Designing a minibinder for a DUF2164 family protein

The target is a DUF2164 family protein from Lysinibacillus.

Target sequence: MIFSLGVRFVLKNFTDDQIQFILGEIQNYYLNERNEKISTNEANKVLEFFNYSIAPFFYNAILNDVIELVERQYSQLSGEIVNLQKMSMKETIKN

Starting binder: NPESPEALAAKEQERQRTIAIYGREFLINVSRDVLDGEVGIPLSDEQKQRIEDYIDELEAAIEAL

A model of the two together, with the target as the first chain:
Amino acid sequence: MIFSLGVRFVLKNFTDDQIQFILGEIQNYYLNERNEKISTNEANKVLEFFNYSIAPFFYNAILNDVIELVERQYSQLSGEIVNLQKMSMKETIKN
Amino acid sequence: NPESPEALAAKEQERQRTIAIYGREFLINVSRDVLDGEVGIPLSDEQKQRIEDYIDELEAAIEAL
């Protein structure tokens, strides 16, 4: 496996509209779960922590899924996409 | 009434639609990083075409949302 790409790579993949949506979600979390209204600047610090510390793991997992999906002969066949079907069935069954 | 069950359901539906669109946009961006060689994975012409087809599928799915 080639190295994980850093935080710089993850920030490259977010648009401004996505960033604004995510900041709102962070503020909603603090309000709803902690009864605390935080500023946009405070939410941005939380997002920076996520992008630096956590997001690279998600990005690398998504990269691996993209590569695996597009290498399969059956990719995107109706109803029978092997890896995506298995993942969807696991989530449905667990729910 | 902004707190009615119908209004809350509509708000959650719009949130889920936004997540579905933005998630697909992110997948397109990651897929382009793979195509452009940013990840360092060598690809055959056939593999590149499959990634291009995947991106087209994602774009079409966004338009349907």

Every structure here, and every verdict on whether binding improves, weakens or holds, is computed rather than measured.

1. Problem: Binder Asp33 forms a salt bridge with target Lys12 and a hydrogen bond with Asn13. What happens on changing aspartate 33 to glutamate? Solution: The prediction is essentially unchanged, so the starting design remains the parent, the best design so far. The longer side chain trades both contacts for a hydrogen bond to target Tyr59, apparently an even exchange.

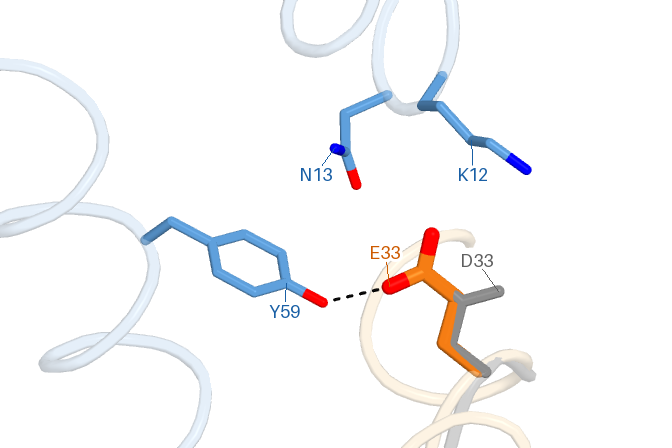
Aspartate 33 (gray) to glutamate (orange), with target Lys12, Asn13 and Tyr59 in blue and the old binder overlaid on the new pose. The close-ups each come from a single predicted structure, whose polar contacts are dashed; a bond that most other predictions lack is treated as absent in the text.

2. Problem: Phe26, in the binder's first helix, rests against target Asn13, Phe14 and Ile62, while Ile41, in its loop, meets target Ile67. What follows from changing phenylalanine 26 to histidine and isoleucine 41 to alanine? Solution: The pair scores below the parent. No reliable pose emerges, so the new contacts are unknown. Lost hydrophobic surface is a plausible cause, but neither substitution can be singled out.

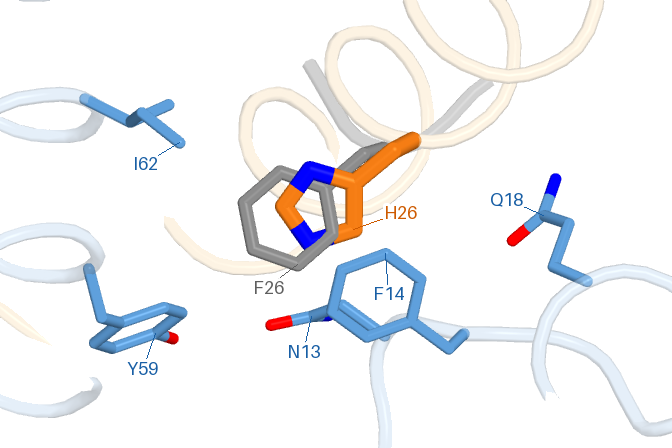
Phenylalanine 26 to histidine, with target Asn13, Phe14 and Ile62.

3. Problem: Leu27, in the binder's first helix, only grazes target Ile62. How does leucine 27 to tyrosine fare? Solution: It brings a large predicted gain and becomes the parent. The tyrosine lies against target Ile62 and Asp65 and hydrogen-bonds to the latter. Its ring probably fills underused space while its hydroxyl reaches the carboxylate.

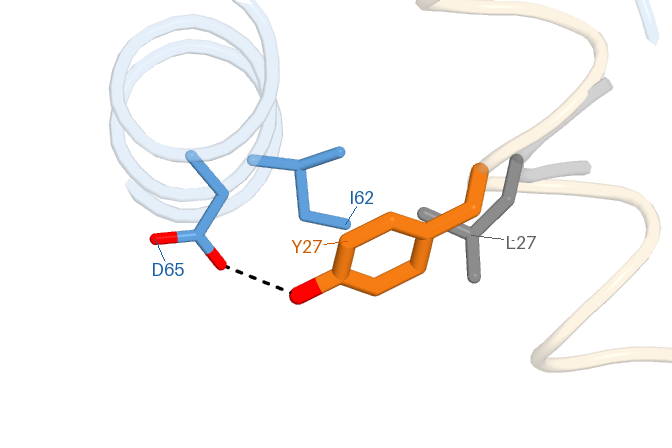
Leucine 27 to tyrosine, with target Ile62 and Asp65 and the old binder overlaid on the new pose.

4. Problem: On the same helix, binder Asn29 touches target Asn13 and hydrogen-bonds to its backbone. What does asparagine 29 to serine do? Solution: The predicted effect is positive, and the substitution is carried forward. Serine still touches and hydrogen-bonds to Asn13. Elsewhere, binder Tyr22 gains contact with target Asp17, and binder Arg50 loses target Leu69. The smaller side chain may let the helix settle more comfortably.

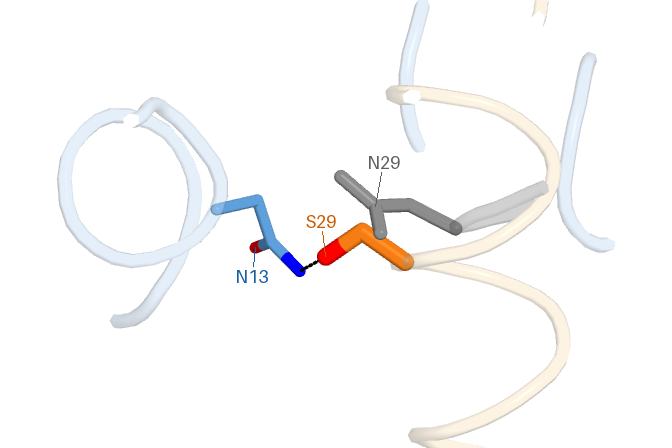
Asparagine 29 to serine, with target Asn13.

5. Problem: Gln47, in the binder's second helix, leans on target Val70. Does changing glutamine 47 to lysine matter? Solution: The variant scores about level with the parent, which stays. Lysine keeps that contact and adds a salt bridge to target Glu71, perhaps worth little because water competes for both charges.

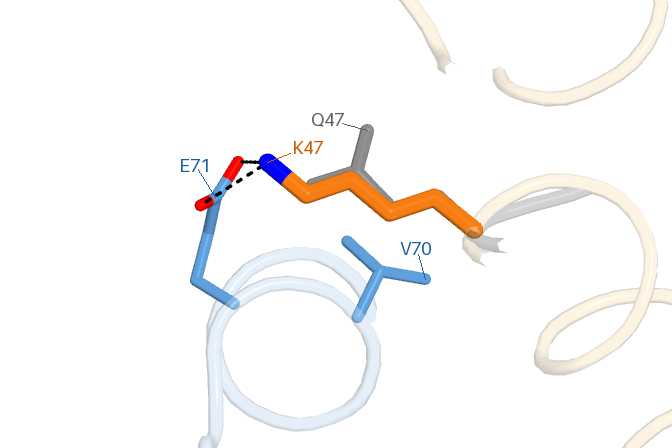
Glutamine 47 to lysine, with target Val70 and Glu71.

6. Problem: Val39, in the binder's loop, touches target Leu63, and Ile51, in its second helix, touches target Val70. What about valine 39 to alanine with isoleucine 51 to leucine? Solution: The predicted effect is neutral, and neither is kept. Both residues retain their partners, suggesting some tolerance for other aliphatic shapes.

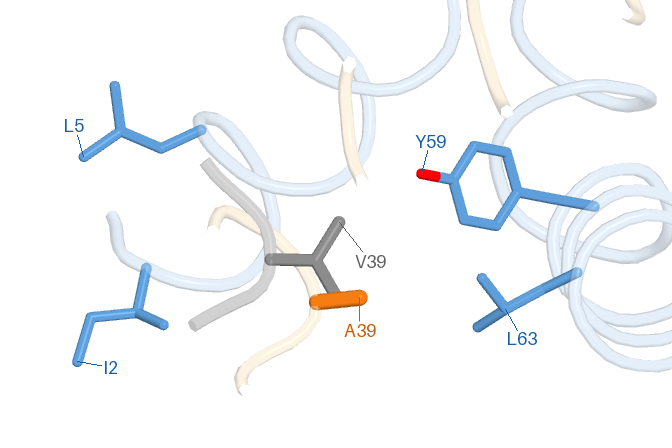
Valine 39 to alanine, with target Tyr59 and Leu63.

7. Problem: Glu46, in the binder's second helix, has no consistent target partner. What comes of glutamate 46 to proline? Solution: The calculation shows no real preference, and the parent stands. Proline reaches target Tyr74, but its cost to the helix may offset that contact.

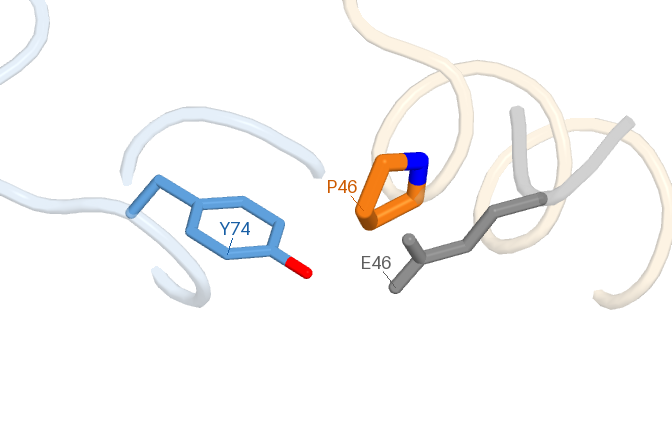
Glutamate 46 to proline, with target Tyr74.

8. Problem: Arg50, in the binder's second helix, hydrogen-bonds to the backbone of target Val70 but sits near another positive charge, target Arg72. How does arginine 50 to isoleucine compare? Solution: It roughly ties with the parent and is set aside. Isoleucine nestles against target Val70 and Gln73. New packing and relief from repulsion may just balance the lost hydrogen bond.

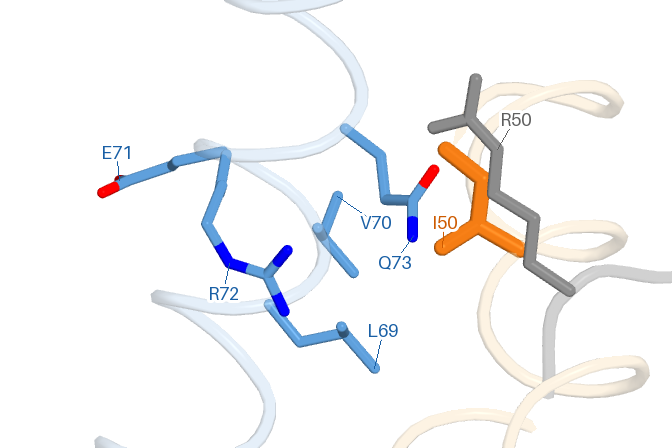
Arginine 50 to isoleucine, with target Val70, Arg72 and Gln73.

9. Problem: Gln16, in the binder's first helix, makes no lasting target contact, while binder Ile51 meets target Val70. What results from glutamine 16 to phenylalanine with isoleucine 51 to arginine? Solution: The predicted loss is large, and the binder cannot be placed with confidence. Putting a charge against a hydrophobic valine is a likely cause, although the phenylalanine may also contribute.

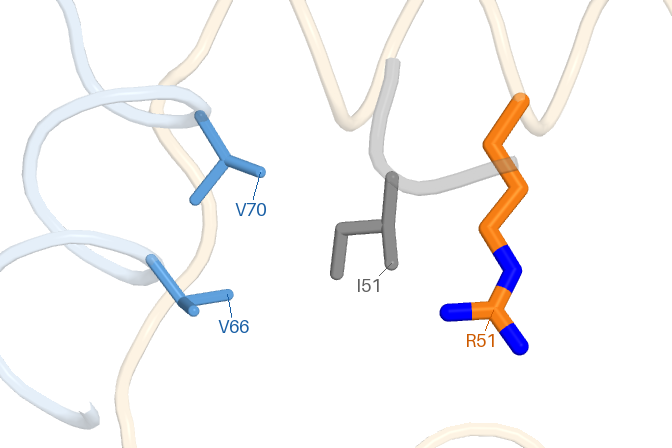
Isoleucine 51 to arginine, overlaid on the parent's pose, with target Val66 and Val70.

10. Problem: In the binder's first helix, Arg15 touches and forms a salt bridge with target Glu25, and Asp33 now hydrogen-bonds to target Asn13 and Tyr59. What is the effect of arginine 15 to tyrosine with aspartate 33 to glutamate? Solution: The calculation disfavors the pair. Tyrosine lies against target Phe21 instead, while glutamate keeps both hydrogen bonds. Binder Glu33 and Glu38 gain salt bridges to target Lys12, and binder Tyr22 loses target Asp17. Giving up the Glu25 bridge may hurt, but this trial does not isolate it.

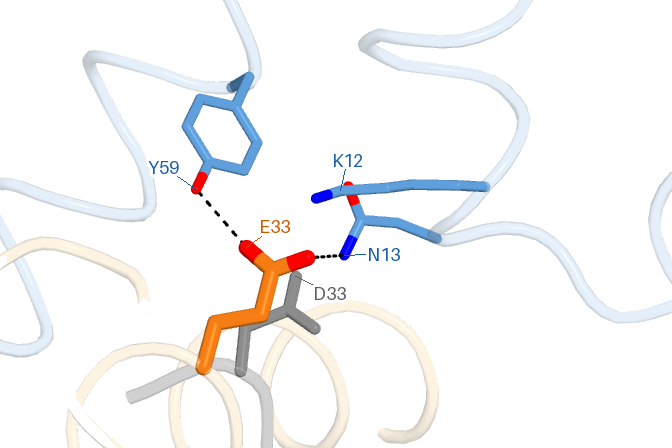
Aspartate 33 to glutamate, with target Lys12, Asn13 and Tyr59.

11. Problem: With binder Asp33 bonded to target Asn13 and Tyr59, what does aspartate 33 to glutamate do alone in this parent? Solution: The predicted effect is negative. Both hydrogen bonds persist and a salt bridge to target Lys12 appears, so the contacts do not explain the loss. The same substitution is neutral in trial 1, so its effect seems to depend on the surrounding sequence.

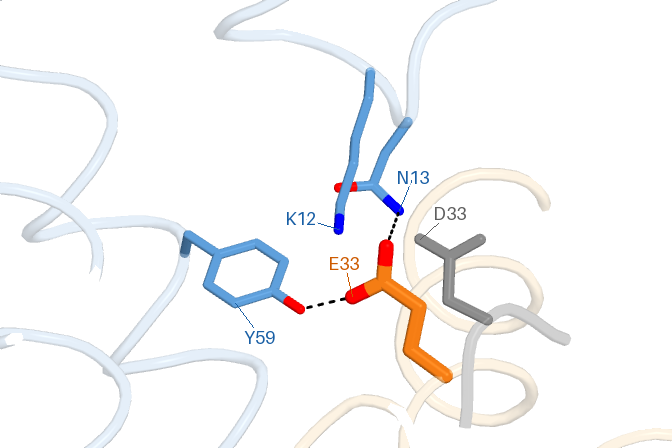
Aspartate 33 to glutamate, beside target Lys12, Asn13 and Tyr59.

12. Problem: Tyr54, in the binder's second helix, lies against target Leu69. How does tyrosine 54 to glutamate fare? Solution: Predicted binding holds about steady, and the parent is retained. Glutamate still touches Leu69, but the pose shifts: binder Arg50 gains contact with that leucine, and binder Tyr27 loses its hydrogen bond to target Asp65. These changes may cancel.

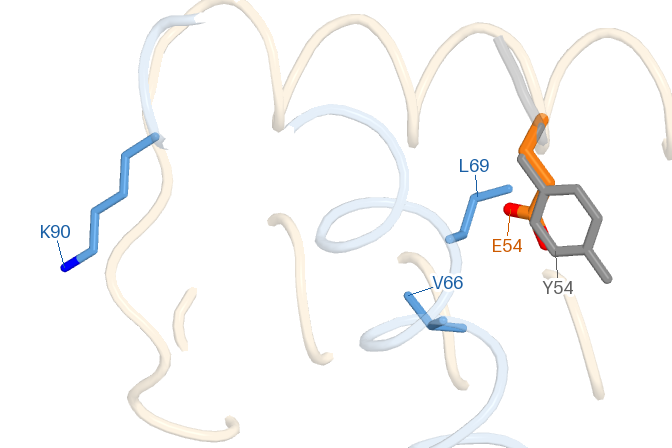
Tyrosine 54 to glutamate, with target Val66, Leu69 and Lys90.

13. Problem: Binder Asp33 bonds to target Asn13 and Tyr59, and binder Ile41 contacts target Ile67. What if aspartate 33 to glutamate accompanies isoleucine 41 to serine? Solution: The variant scores below the parent. Glutamate keeps its hydrogen bonds and, along with binder Glu38, pairs with target Lys12, while serine finds no stable partner. Lost hydrophobic packing may matter, but the glutamate alone already gives a predicted loss.

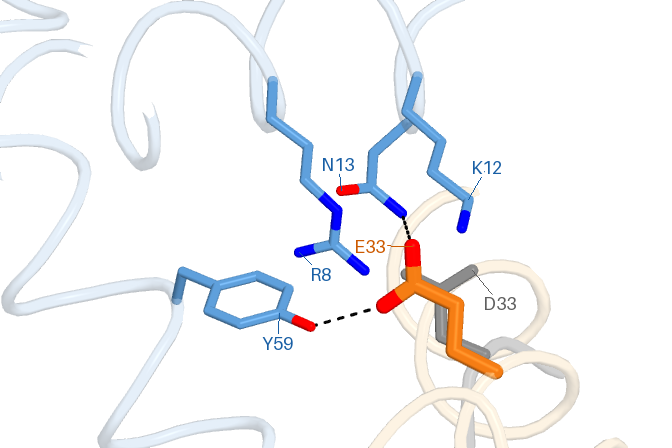
Aspartate 33 to glutamate, with target Arg8, Lys12, Asn13 and Tyr59.

14. Problem: Binder Ile41 rests on target Ile67. What does isoleucine 41 to leucine change? Solution: The prediction hardly moves, and isoleucine stays. Leucine makes the same contact, presumably because it is similar in size and equally nonpolar.

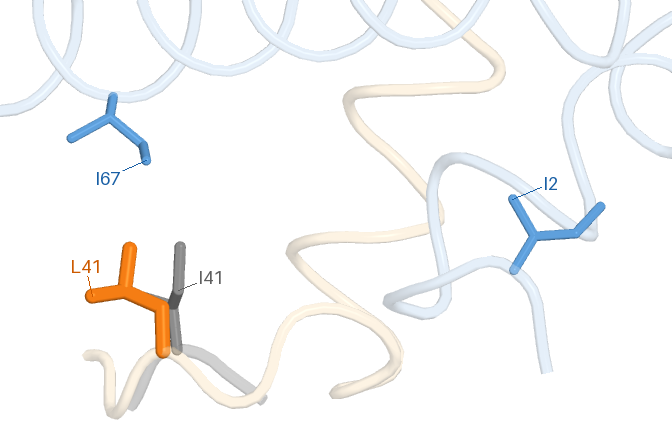
Isoleucine 41 to leucine, with target Ile2 and Ile67.

15. Problem: Binder Tyr27 touches target Ile62 and hydrogen-bonds to Asp65. What follows from tyrosine 27 to tryptophan? Solution: It scores far below the parent. Tryptophan spreads over target Ile62, Asp65 and Val66 but makes no hydrogen bond. Since trial 12 loses that bond without a net penalty, a poor fit of the bulkier ring may also be involved.

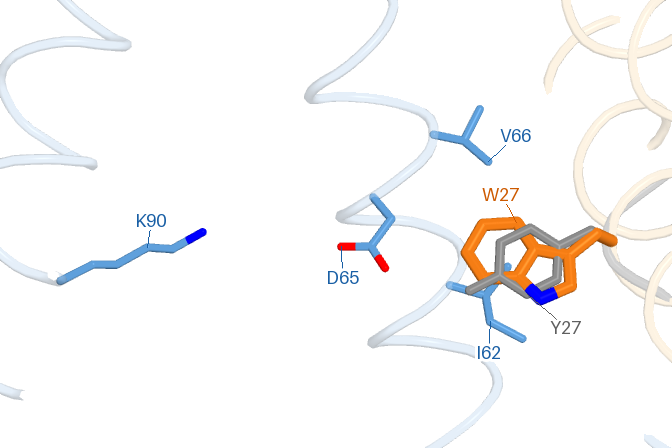
Tyrosine 27 to tryptophan, with target Ile62, Asp65 and Val66.

16. Problem: Binder Arg50 bonds to the backbone of target Val70, close to target Arg72, and binder Ile51 touches the same valine. What do arginine 50 to isoleucine and isoleucine 51 to leucine do together? Solution: The calculation favors the pair, which becomes the parent. Ile50 covers target Val70, Gln73 and Tyr74, Leu51 stays on Val70, and binder Glu46 gains contact with Tyr74. Each substitution appears earlier in a neutral trial, so the two neighbors may fit this surface better in combination.

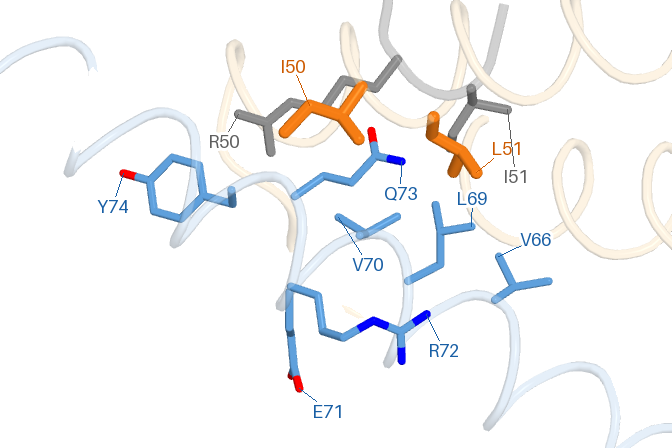
Arginine 50 to isoleucine and isoleucine 51 to leucine, with target Val70, Arg72, Gln73 and Tyr74.

17. Problem: Binder Asp33 bonds to target Asn13 and Tyr59, and binder Gln47 now touches target Val70 and Tyr74. What comes of aspartate 33 to glutamate with glutamine 47 to lysine? Solution: The predicted effect is neutral, and the parent stands. Those contacts survive, while glutamate adds a salt bridge to target Lys12 and lysine adds one to target Glu71. Restraining long, hydrated side chains may cost as much as the bridges return.

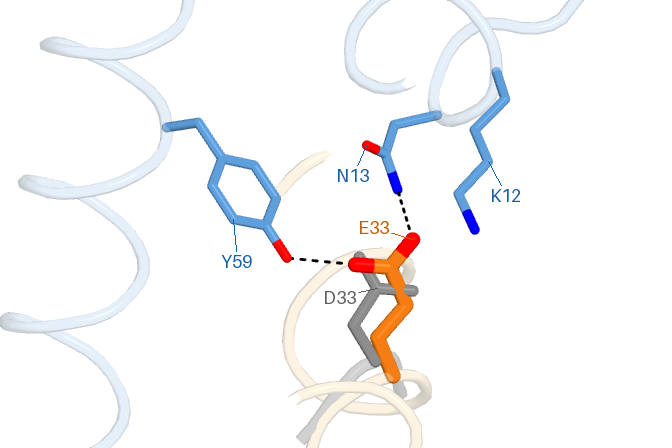
Aspartate 33 to glutamate, near target Lys12, Asn13 and Tyr59.

The best design comes from trial 16 and scores far above the start. It carries leucine 27 to tyrosine, asparagine 29 to serine, arginine 50 to isoleucine and isoleucine 51 to leucine, and its interface is modelled with confidence.

Final binder: NPESPEALAAKEQERQRTIAIYGREFYISVSRDVLDGEVGIPLSDEQKQILEDYIDELEAAIEAL

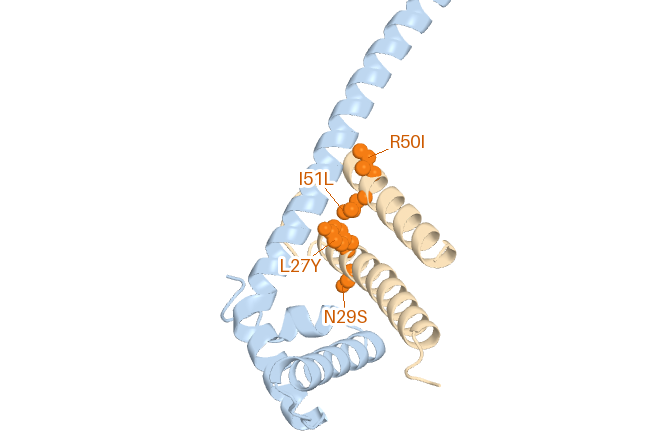
The final complex, with the target pale blue, the binder pale orange and the substituted side chains as orange spheres.

What does this target want from a binder? On the first helix, the predictions favor tyrosine at position 27, reaching target Ile62, Val66 and Asp65. They also favor short polar side chains at 29 and 33: serine bonded to target Asn13, and aspartate bonded to target Asn13 and Tyr59. Binder Phe26 and Val30 supply hydrophobic packing around target Ile62, while binder Arg15, Thr18, Ile19 and Tyr22 gather on target Phe21, with the arginine also pairing with target Glu25. None of these six is tested alone.

In the loop and second helix, the predictions favor aliphatic side chains: binder positions 39 and 41 against target Leu63 and Ile67, and binder Ile50 together with Leu51 against the target patch of Val70, Gln73 and Tyr74. Positions 46, 47 and 54 tolerate the substitutions tried.

The calculations argue against tryptophan at 27 and, in the improved designs, offer no reason to put glutamate at 33. Less certainly, since the evidence comes from paired substitutions, they discourage polar or charged residues at 26, 41 and 51. No variant that adds a salt bridge earns a predicted gain, so close fit appears to count for more than extra charge pairs.